Researcher: The target is VapC, a ribonuclease from Actinomycetes, and the binder is a nanobody.

Target sequence: MTYLLDTNVLSETRKRNADPGVREWMSGTPLTAVHLSALTIGEVGRGITKVRTRGDGRQADVFAEWLDNVVETYADRIAPVTVDVARAWADQDLATRGSAVDQLIAATAKVHGWTVITRNTKDFEHTGVAVINPFTG

Starting nanobody: QVQLQESGGGLVQAGGSLRLSCAVSGISISSSFLYWYRQAPGKQRELVAIIFDFGGTQYADSAKGRFTISRDNTKNTVYLQMDNLKPEDTAVYYCNALLRKRRYWGQGTQVTVSS

Backbone model:
């Protein structure tokens, strides 16, 4: 079984007091089964930019170092947005409720047959991908 | 000067247990991602376990359920508890820290599991 984390799940893993369900899911799941989207890296990076723009450069540096470690750790399991993904995105049901980034994450999972791990299962309705919410809170 | 020093390896019969330690000096491990890797003769080095800076863990499929990574930030030490050891676990085990885009490696400790 192979998984694709959305941005909210990845960001939760950074927290000192992360949701226990997310912690347990991560420790119970083999590292090689867990993938990230390049778009998720970008979304986290945009959040770091917002922190820096607010003038909190030290905190932004801490988050940037964490993100660098994530990229190094997941290196070969960071999925790009390919032509196949873009075509799968184009074929999605127009009733899909998520943002364009959520839609492309779903398309990525569809192309590879992966399960999306997310807090916001409603954002993935009508995408045709399997979804798990690991959060308990 | 950053140094990572593994200990706790040795010869053990199949089904046995070992606890590896990695004492770190020169950096604080509290902000590091910490790893155990292993390398069997003639094989590529493979990741065994990760403990993230805020305490989450992940394992290679071969280690899941048998190995436990942990850390003690006050002793600046990372551990690998290895239970139900198998001959295929025979390897040199290396600890590794990733901090500020630098990887720091230990010298390795030999684990040999006899049948």
């Amino acid at each position: 079984m192979t998984y694709l984390l959305d941005t909210n799940v990845l960001s939760e893993t950074r927290k000192r007091n992360a949701d226990p369900g997310v912690r347990e899911w991560m420790s119970g799941t083999p590292l090689t089964a867990v993938h990230l989207s390049a778009l998720t890296i970008g979304e986290v990076g945009r959040g770091i930019t917002k922190v820096r723009t607010r003038g909190d450069g030290r905190q932004a540096d801490v988050f940037a170092e964490w993100l660098d470690n994530v990229v190094e750790t997941y290196a070969d399991r960071i999925a790009p947005v390919t032509v196949d993904v873009a075509r799968a995105w184009a074929d999605q049901d127009l009733a899909t409720r998520g943002s364009a980034v959520d839609q492309l994450i779903a398309a990525t999972a569809k192309v590879h047959g992966w399960t999306v791990i997310t807090r916001n299962t409603k954002d993935f309705e009508h995408t045709g991908v399997a979804v798990i919410n690991p959060f308990t809170g | 000067q950053v140094q990572l020093q593994e200990s706790g390896g040795g010869l053990v019969q199949a089904g046995g247990s070992l606890r590896l330690s990695c004492a770190v000096s020169g950096i604080s491990i509290s902000s590091s991602f910490l790893y155990w890797y292993r390398q069997a003769p003639g094989k590529q080095r493979e990741l065994v376990a990760i403990i993230f800076d805020f305490g989450g863990t992940q394992y290679a499929d071969s280690a899941k359920g048998r190995f436990t990574i942990s850390r003690d930030n006050t002793k600046n030490t990372v551990y690998l508890q290895m239970d139900n050891l198998k001959p295929e676990d025979t390897a040199v085990y290396y600890c590794n820290a990733l901090l500020r885009k630098r990887r720091y490696w230990g010298q390795g400790t030999q684990v040999t599991v006899s049948s």

Where do they meet?

Modeller: On target helices and loops spanning T13 to V34 and E65 to Y74. Numbering is sequential along each chain, not an antibody scheme. All structures and binding effects here are computed, not measured.

Researcher: Hypothetically, would changing the nanobody's Y to I at position 35, I to T at 50 and F to Y at 52 make binding worse or better?

Modeller: Far worse, by prediction. Y35 hydrogen-bonds to target T73, I50 rests against target L31, and F52 grazes target Y74. Isoleucine's side chain cannot hydrogen-bond, but the variant has no reliable pose to show which change matters.

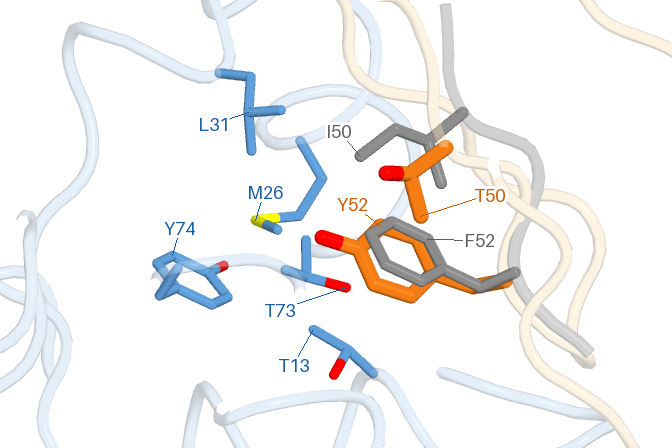
F to Y at 52 and I to T at 50 near target L31, T73 and Y74, with old side chains gray, new ones orange and target residues blue. These views use one predicted model apiece and draw its polar contacts as dashes; the text follows the consensus of the predictions, so the two can differ.

Researcher: Is complex formation favoured by T to L at position 57, L to N at 99 and K to H at 101?

Modeller: Strongly disfavoured, in the prediction. T57 pairs backbones with target S27, while L99 brushes target E65 and K101 lies against target D68. Mostly uncharged histidine may suit that acid less, though the new placement is uncertain.

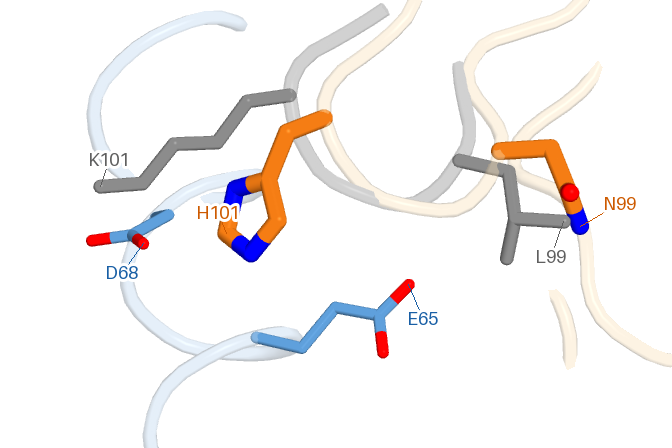
K to H at 101 and L to N at 99, with target E65 and D68.

Researcher: Briefly: F to W at position 33, Y to W at 35 and D to Y at 53?

Modeller: They greatly impair predicted binding. F33 nestles against target W66, N69 and V70, and D53 skims W66. Larger rings might crowd this helix, and Y35's hydroxyl is gone, but no dependable pose emerges.

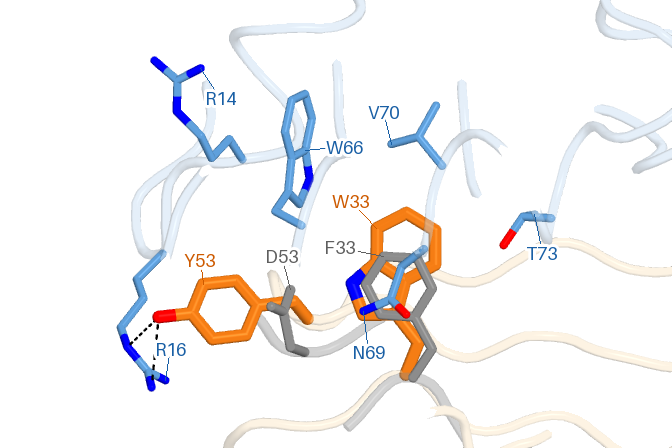
F to W at 33 and D to Y at 53, around target W66, N69 and V70.

Researcher: Would F to I at position 33, Y to N at 35 and F to W at 54 make binding worse or better?

Modeller: Much worse, as modelled, with no settled pose. Besides removing the rings facing target W66 and T73, this enlarges F54, which lies along target R14, K15 and R16.

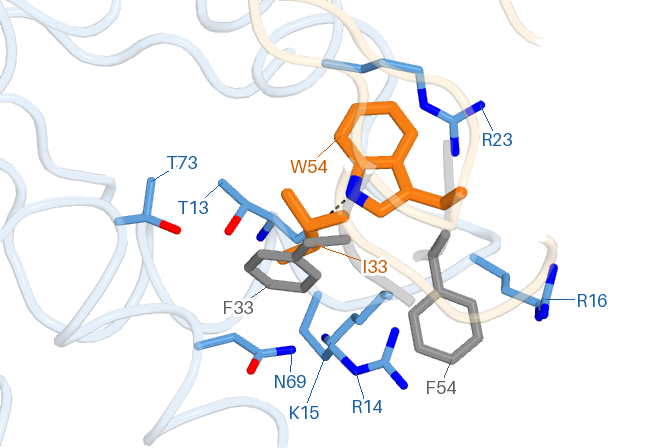
F to W at 54 and F to I at 33, with target R14, K15, R16 and N69.

Researcher: Is the complex favoured by G to E at position 56, T to D at 57 and L to M at 98?

Modeller: Heavily disfavoured, computationally. G56 just reaches target R23, and L98 leans on target N69 and E72. New acids beside the backbone pairing with target S27 could be costly to bury, though the pose is too doubtful to tell.

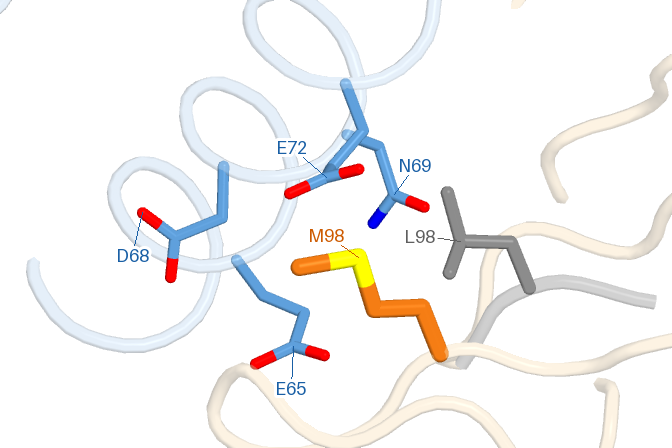
L to M at 98, near target D68, N69 and E72.

Researcher: Briefly: F to V at position 33 and D to F at 53?

Modeller: Predicted binding drops sharply, with no credible pose. Valine probably covers less of target W66, N69 and V70, but the new ring at 53 could also be responsible.

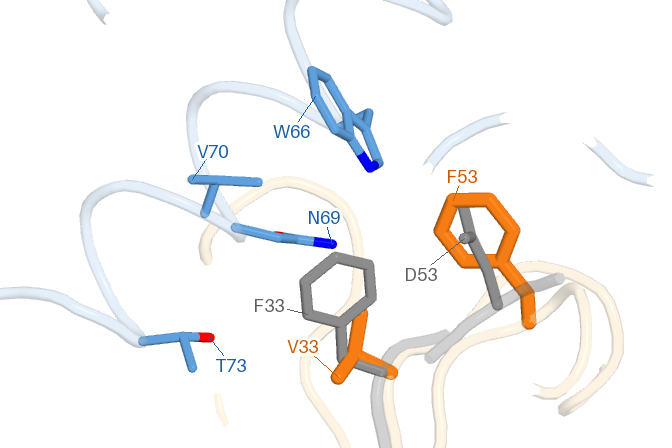
D to F at 53 and F to V at 33, overlaid on the earlier pose beside target W66, N69 and V70.

Researcher: Would I to T at position 50, alone, make binding worse or better?

Modeller: Worse, by prediction, and the pose becomes uncertain. Smaller, polar threonine presumably makes a poorer partner than isoleucine for the target's hydrophobic L31.

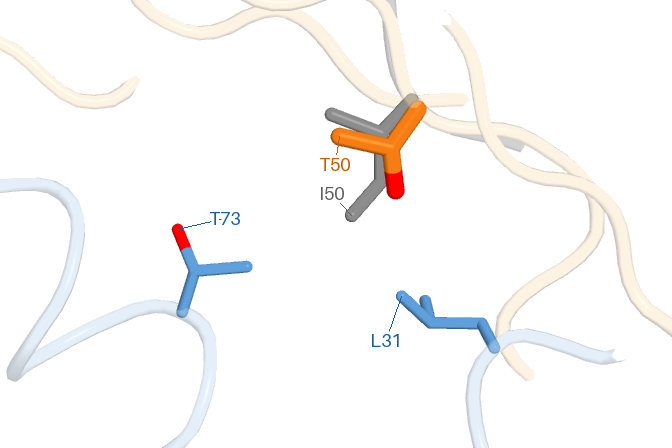
I to T at 50, with target L31 and T73.

Researcher: Is the complex favoured by F to Y at position 33 with Y to Q at 59?

Modeller: Strongly disfavoured in the model. One adds a hydroxyl to the ring facing target W66; the other removes a ring where the backbone bonds to target L31. Neither has a trustworthy placement.

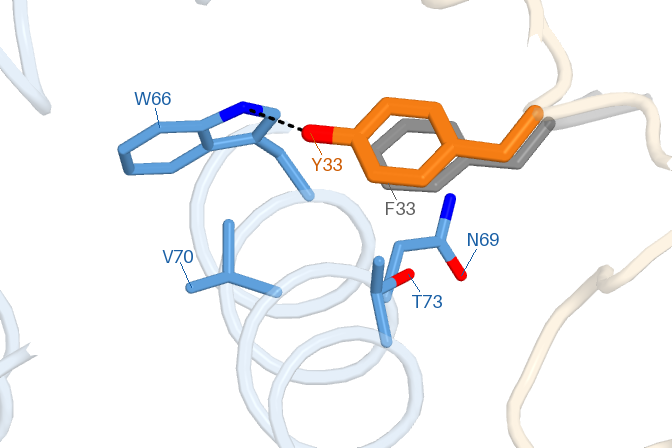
F to Y at 33, beside target W66, N69 and V70.

Researcher: Briefly: R to K at position 100?

Modeller: Essentially no predicted effect. Lysine loses arginine's packing against target E65 but keeps the backbone hydrogen bond to it, which either residue can supply. The starting design remains the incumbent.

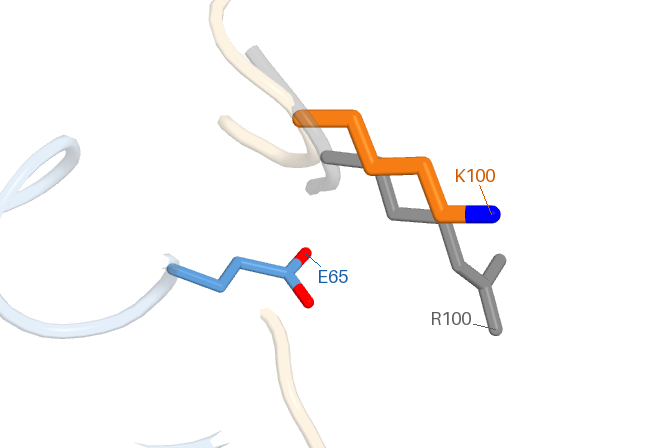
R to K at 100, with target E65.

Researcher: Would F to M at position 52 with L to K at 98 make binding worse or better?

Modeller: Better, by prediction, and this becomes the incumbent. K98 keeps leucine's contacts with target N69 and E72, adding a hydrogen bond to the first and a salt bridge to the second. M52 only brushes target T13. Elsewhere, I50 gains target T73 and K101 leaves target D68. Charge pairing is a plausible cause, though neither change is isolated.

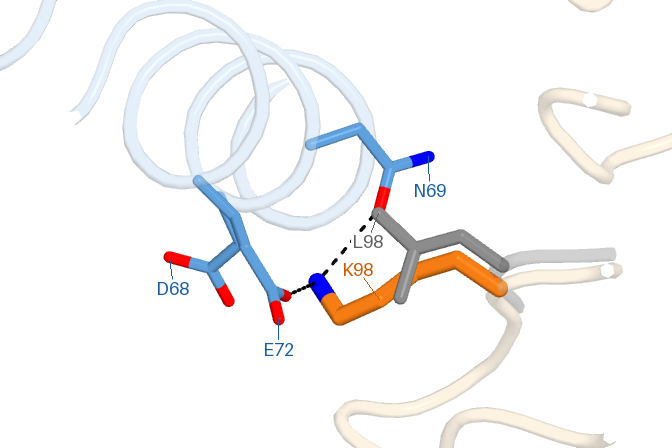
L to K at 98, with target D68, N69 and E72.

Researcher: Is the complex favoured by Q to Y at position 58, K to S at 98 and R to Y at 103?

Modeller: Greatly disfavoured, as computed, with no firm pose. The charges with which K98 and R103 bridge to target E72 both disappear. So does Q58, which touches target M26 and L31 and hydrogen-bonds to target Y74.

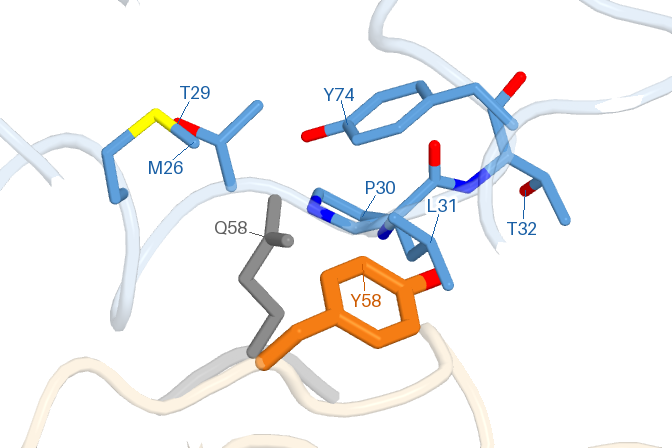
Q to Y at 58, overlaid on the earlier pose near target M26, L31 and Y74.

Researcher: Briefly: F to Q at position 33?

Modeller: It severely impairs predicted binding and leaves the pose unresolved. A flexible polar amide likely cannot replace a flat hydrophobic ring against target W66 and V70.

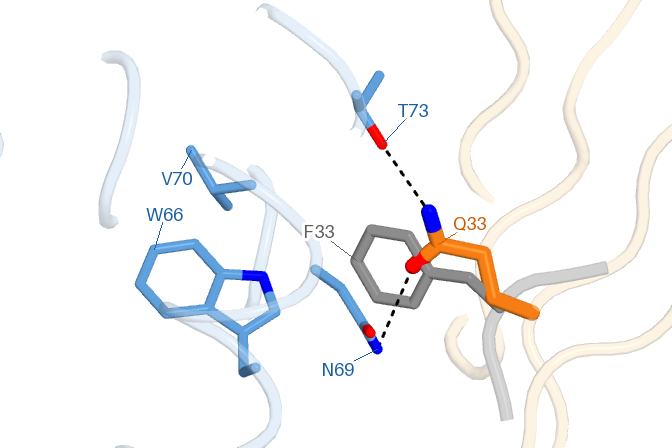
F to Q at 33, with target W66, N69 and V70.

Researcher: Would F to Q at position 33 with Q to V at 58 make binding worse or better?

Modeller: Far worse than the incumbent, by prediction, again without a reliable pose. Valine cannot make Q58's hydrogen bond to target Y74, but the change at 33 is damaging enough alone to obscure valine's effect.

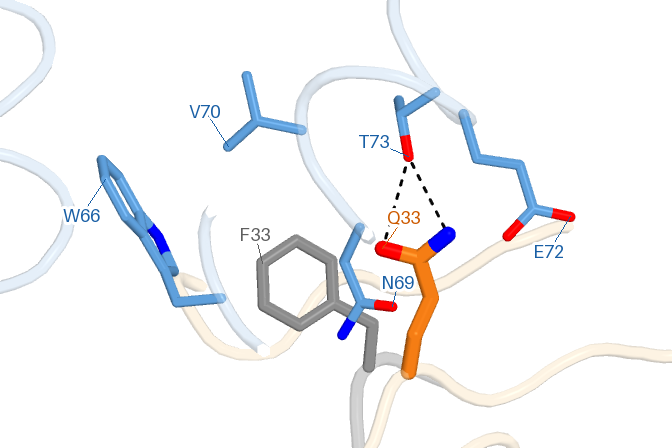
F to Q at 33, amid target W66, N69, V70, E72 and T73.

Researcher: Is the complex favoured by F to Y at position 33, alone?

Modeller: Strongly disfavoured in the prediction, with no convincing pose. Tyrosine adds only a hydroxyl, so the patch at target W66, N69 and V70 may lack room or a bonding partner for it.

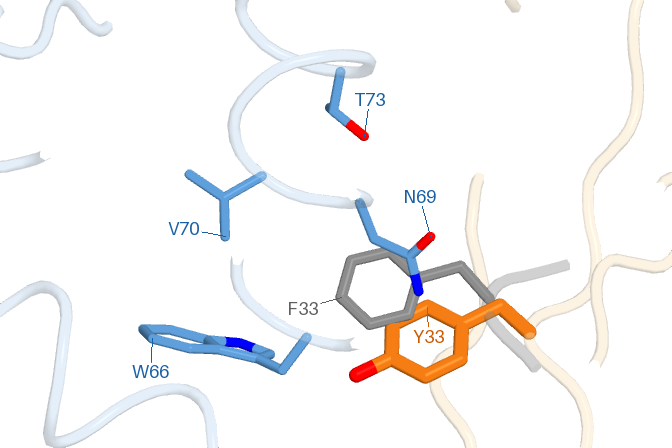
F to Y at 33, facing target W66, N69, V70 and T73.

Researcher: Briefly: K to R at position 98?

Modeller: It improves predicted binding, giving a new incumbent. The salt bridge shifts from target E72 to D68, and arginine also hydrogen-bonds to D68's backbone, still bonding to N69 and touching E72. Its broad charged tip seems suited to spanning these helix turns. L99 and K101 settle against target E65 and D68 respectively, while I50 loses target T73.

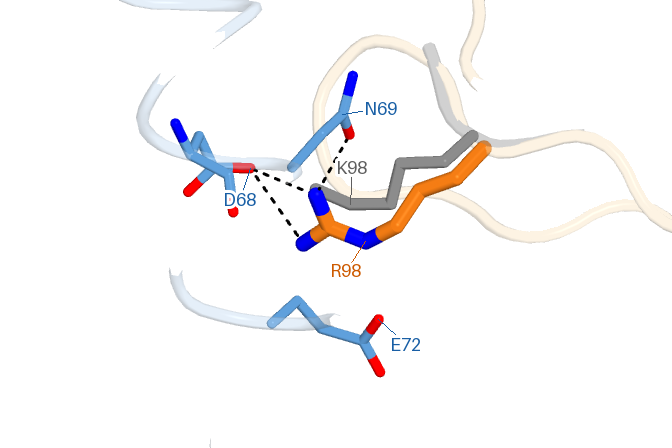
K to R at 98, with target D68, N69 and E72.

Researcher: Would R to S at position 98 make binding worse or better?

Modeller: Worse, as modelled. Serine hydrogen-bonds to target N69 and E72 but loses D68, and the nanobody's K64 slips off target P30. Although R103 gains packing on E72, a short neutral side chain apparently cannot match arginine's reach and charge.

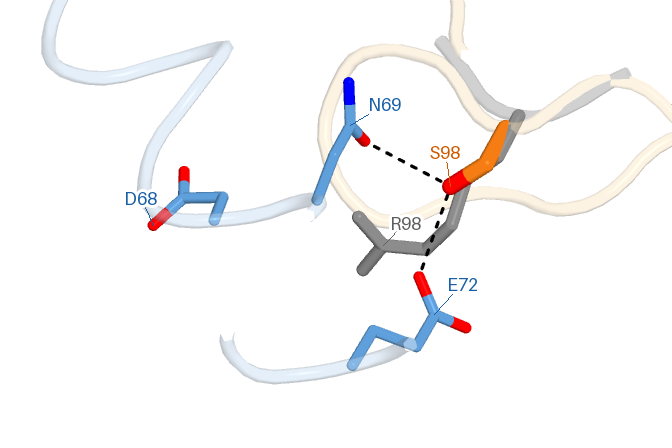
R to S at 98, beside target D68, N69 and E72.

Researcher: Is the complex favoured by M to F at position 52, D to P at 53 and R to K at 103?

Modeller: Heavily disfavoured, by prediction. Positions 52 and 53 lose their light contacts with target T13 and W66, and R98's salt bridge to target D68 goes, although K103 still bridges to target E72. Proline may distort the binding loop; the contacts alone hardly explain so large a drop.

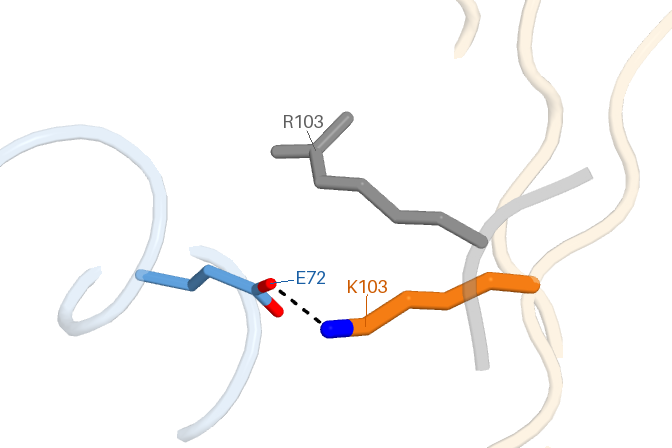
R to K at 103, with target E72.

Researcher: Briefly: S to R at position 32, G to V at 56 and R to K at 103?

Modeller: Together they improve predicted binding and are kept. Where glycine grazed target R23, valine packs against T13, R23 and M26, plausibly filling a hollow. K103 keeps the salt bridge to target E72 and adds packing, while the newly placed R32 just reaches target E65. R98 trades its salt bridge to target D68 for packing, and L99 and K101 lose contact. No single change can be credited.

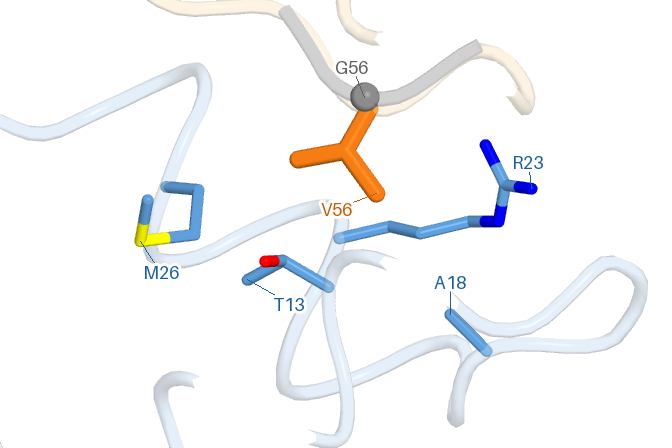
G to V at 56, among target T13, A18, R23 and M26.

Researcher: Which design is best overall?

Modeller: That last variant, carrying R32, M52, V56, R98 and K103. Its interface is confidently modelled and its predicted binding far exceeds the start's.

Final nanobody: QVQLQESGGGLVQAGGSLRLSCAVSGISISSRFLYWYRQAPGKQRELVAIIMDFGVTQYADSAKGRFTISRDNTKNTVYLQMDNLKPEDTAVYYCNARLRKRKYWGQGTQVTVSS

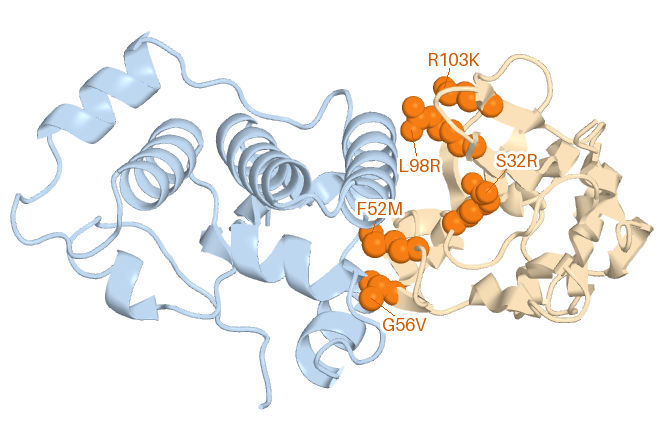
The final complex, target pale blue and nanobody pale orange, with side chains differing from the start as orange spheres.

Researcher: What does this target want from a binder?

Modeller: The predictions favour phenylalanine at 33 against target W66, N69 and V70, hydrophobic isoleucine at 50 against target L31, and a long positive side chain at 98, preferably arginine, beside target D68, N69 and E72. Position 100 accepts arginine or lysine.

With evidence only from combined changes, they also favour valine at 56 and a positive charge at 103, and retaining Y35, F54, Q58 and the backbone pairing at 57 and 59. They argue against tyrosine or glutamine at 33, threonine at 50 and serine at 98.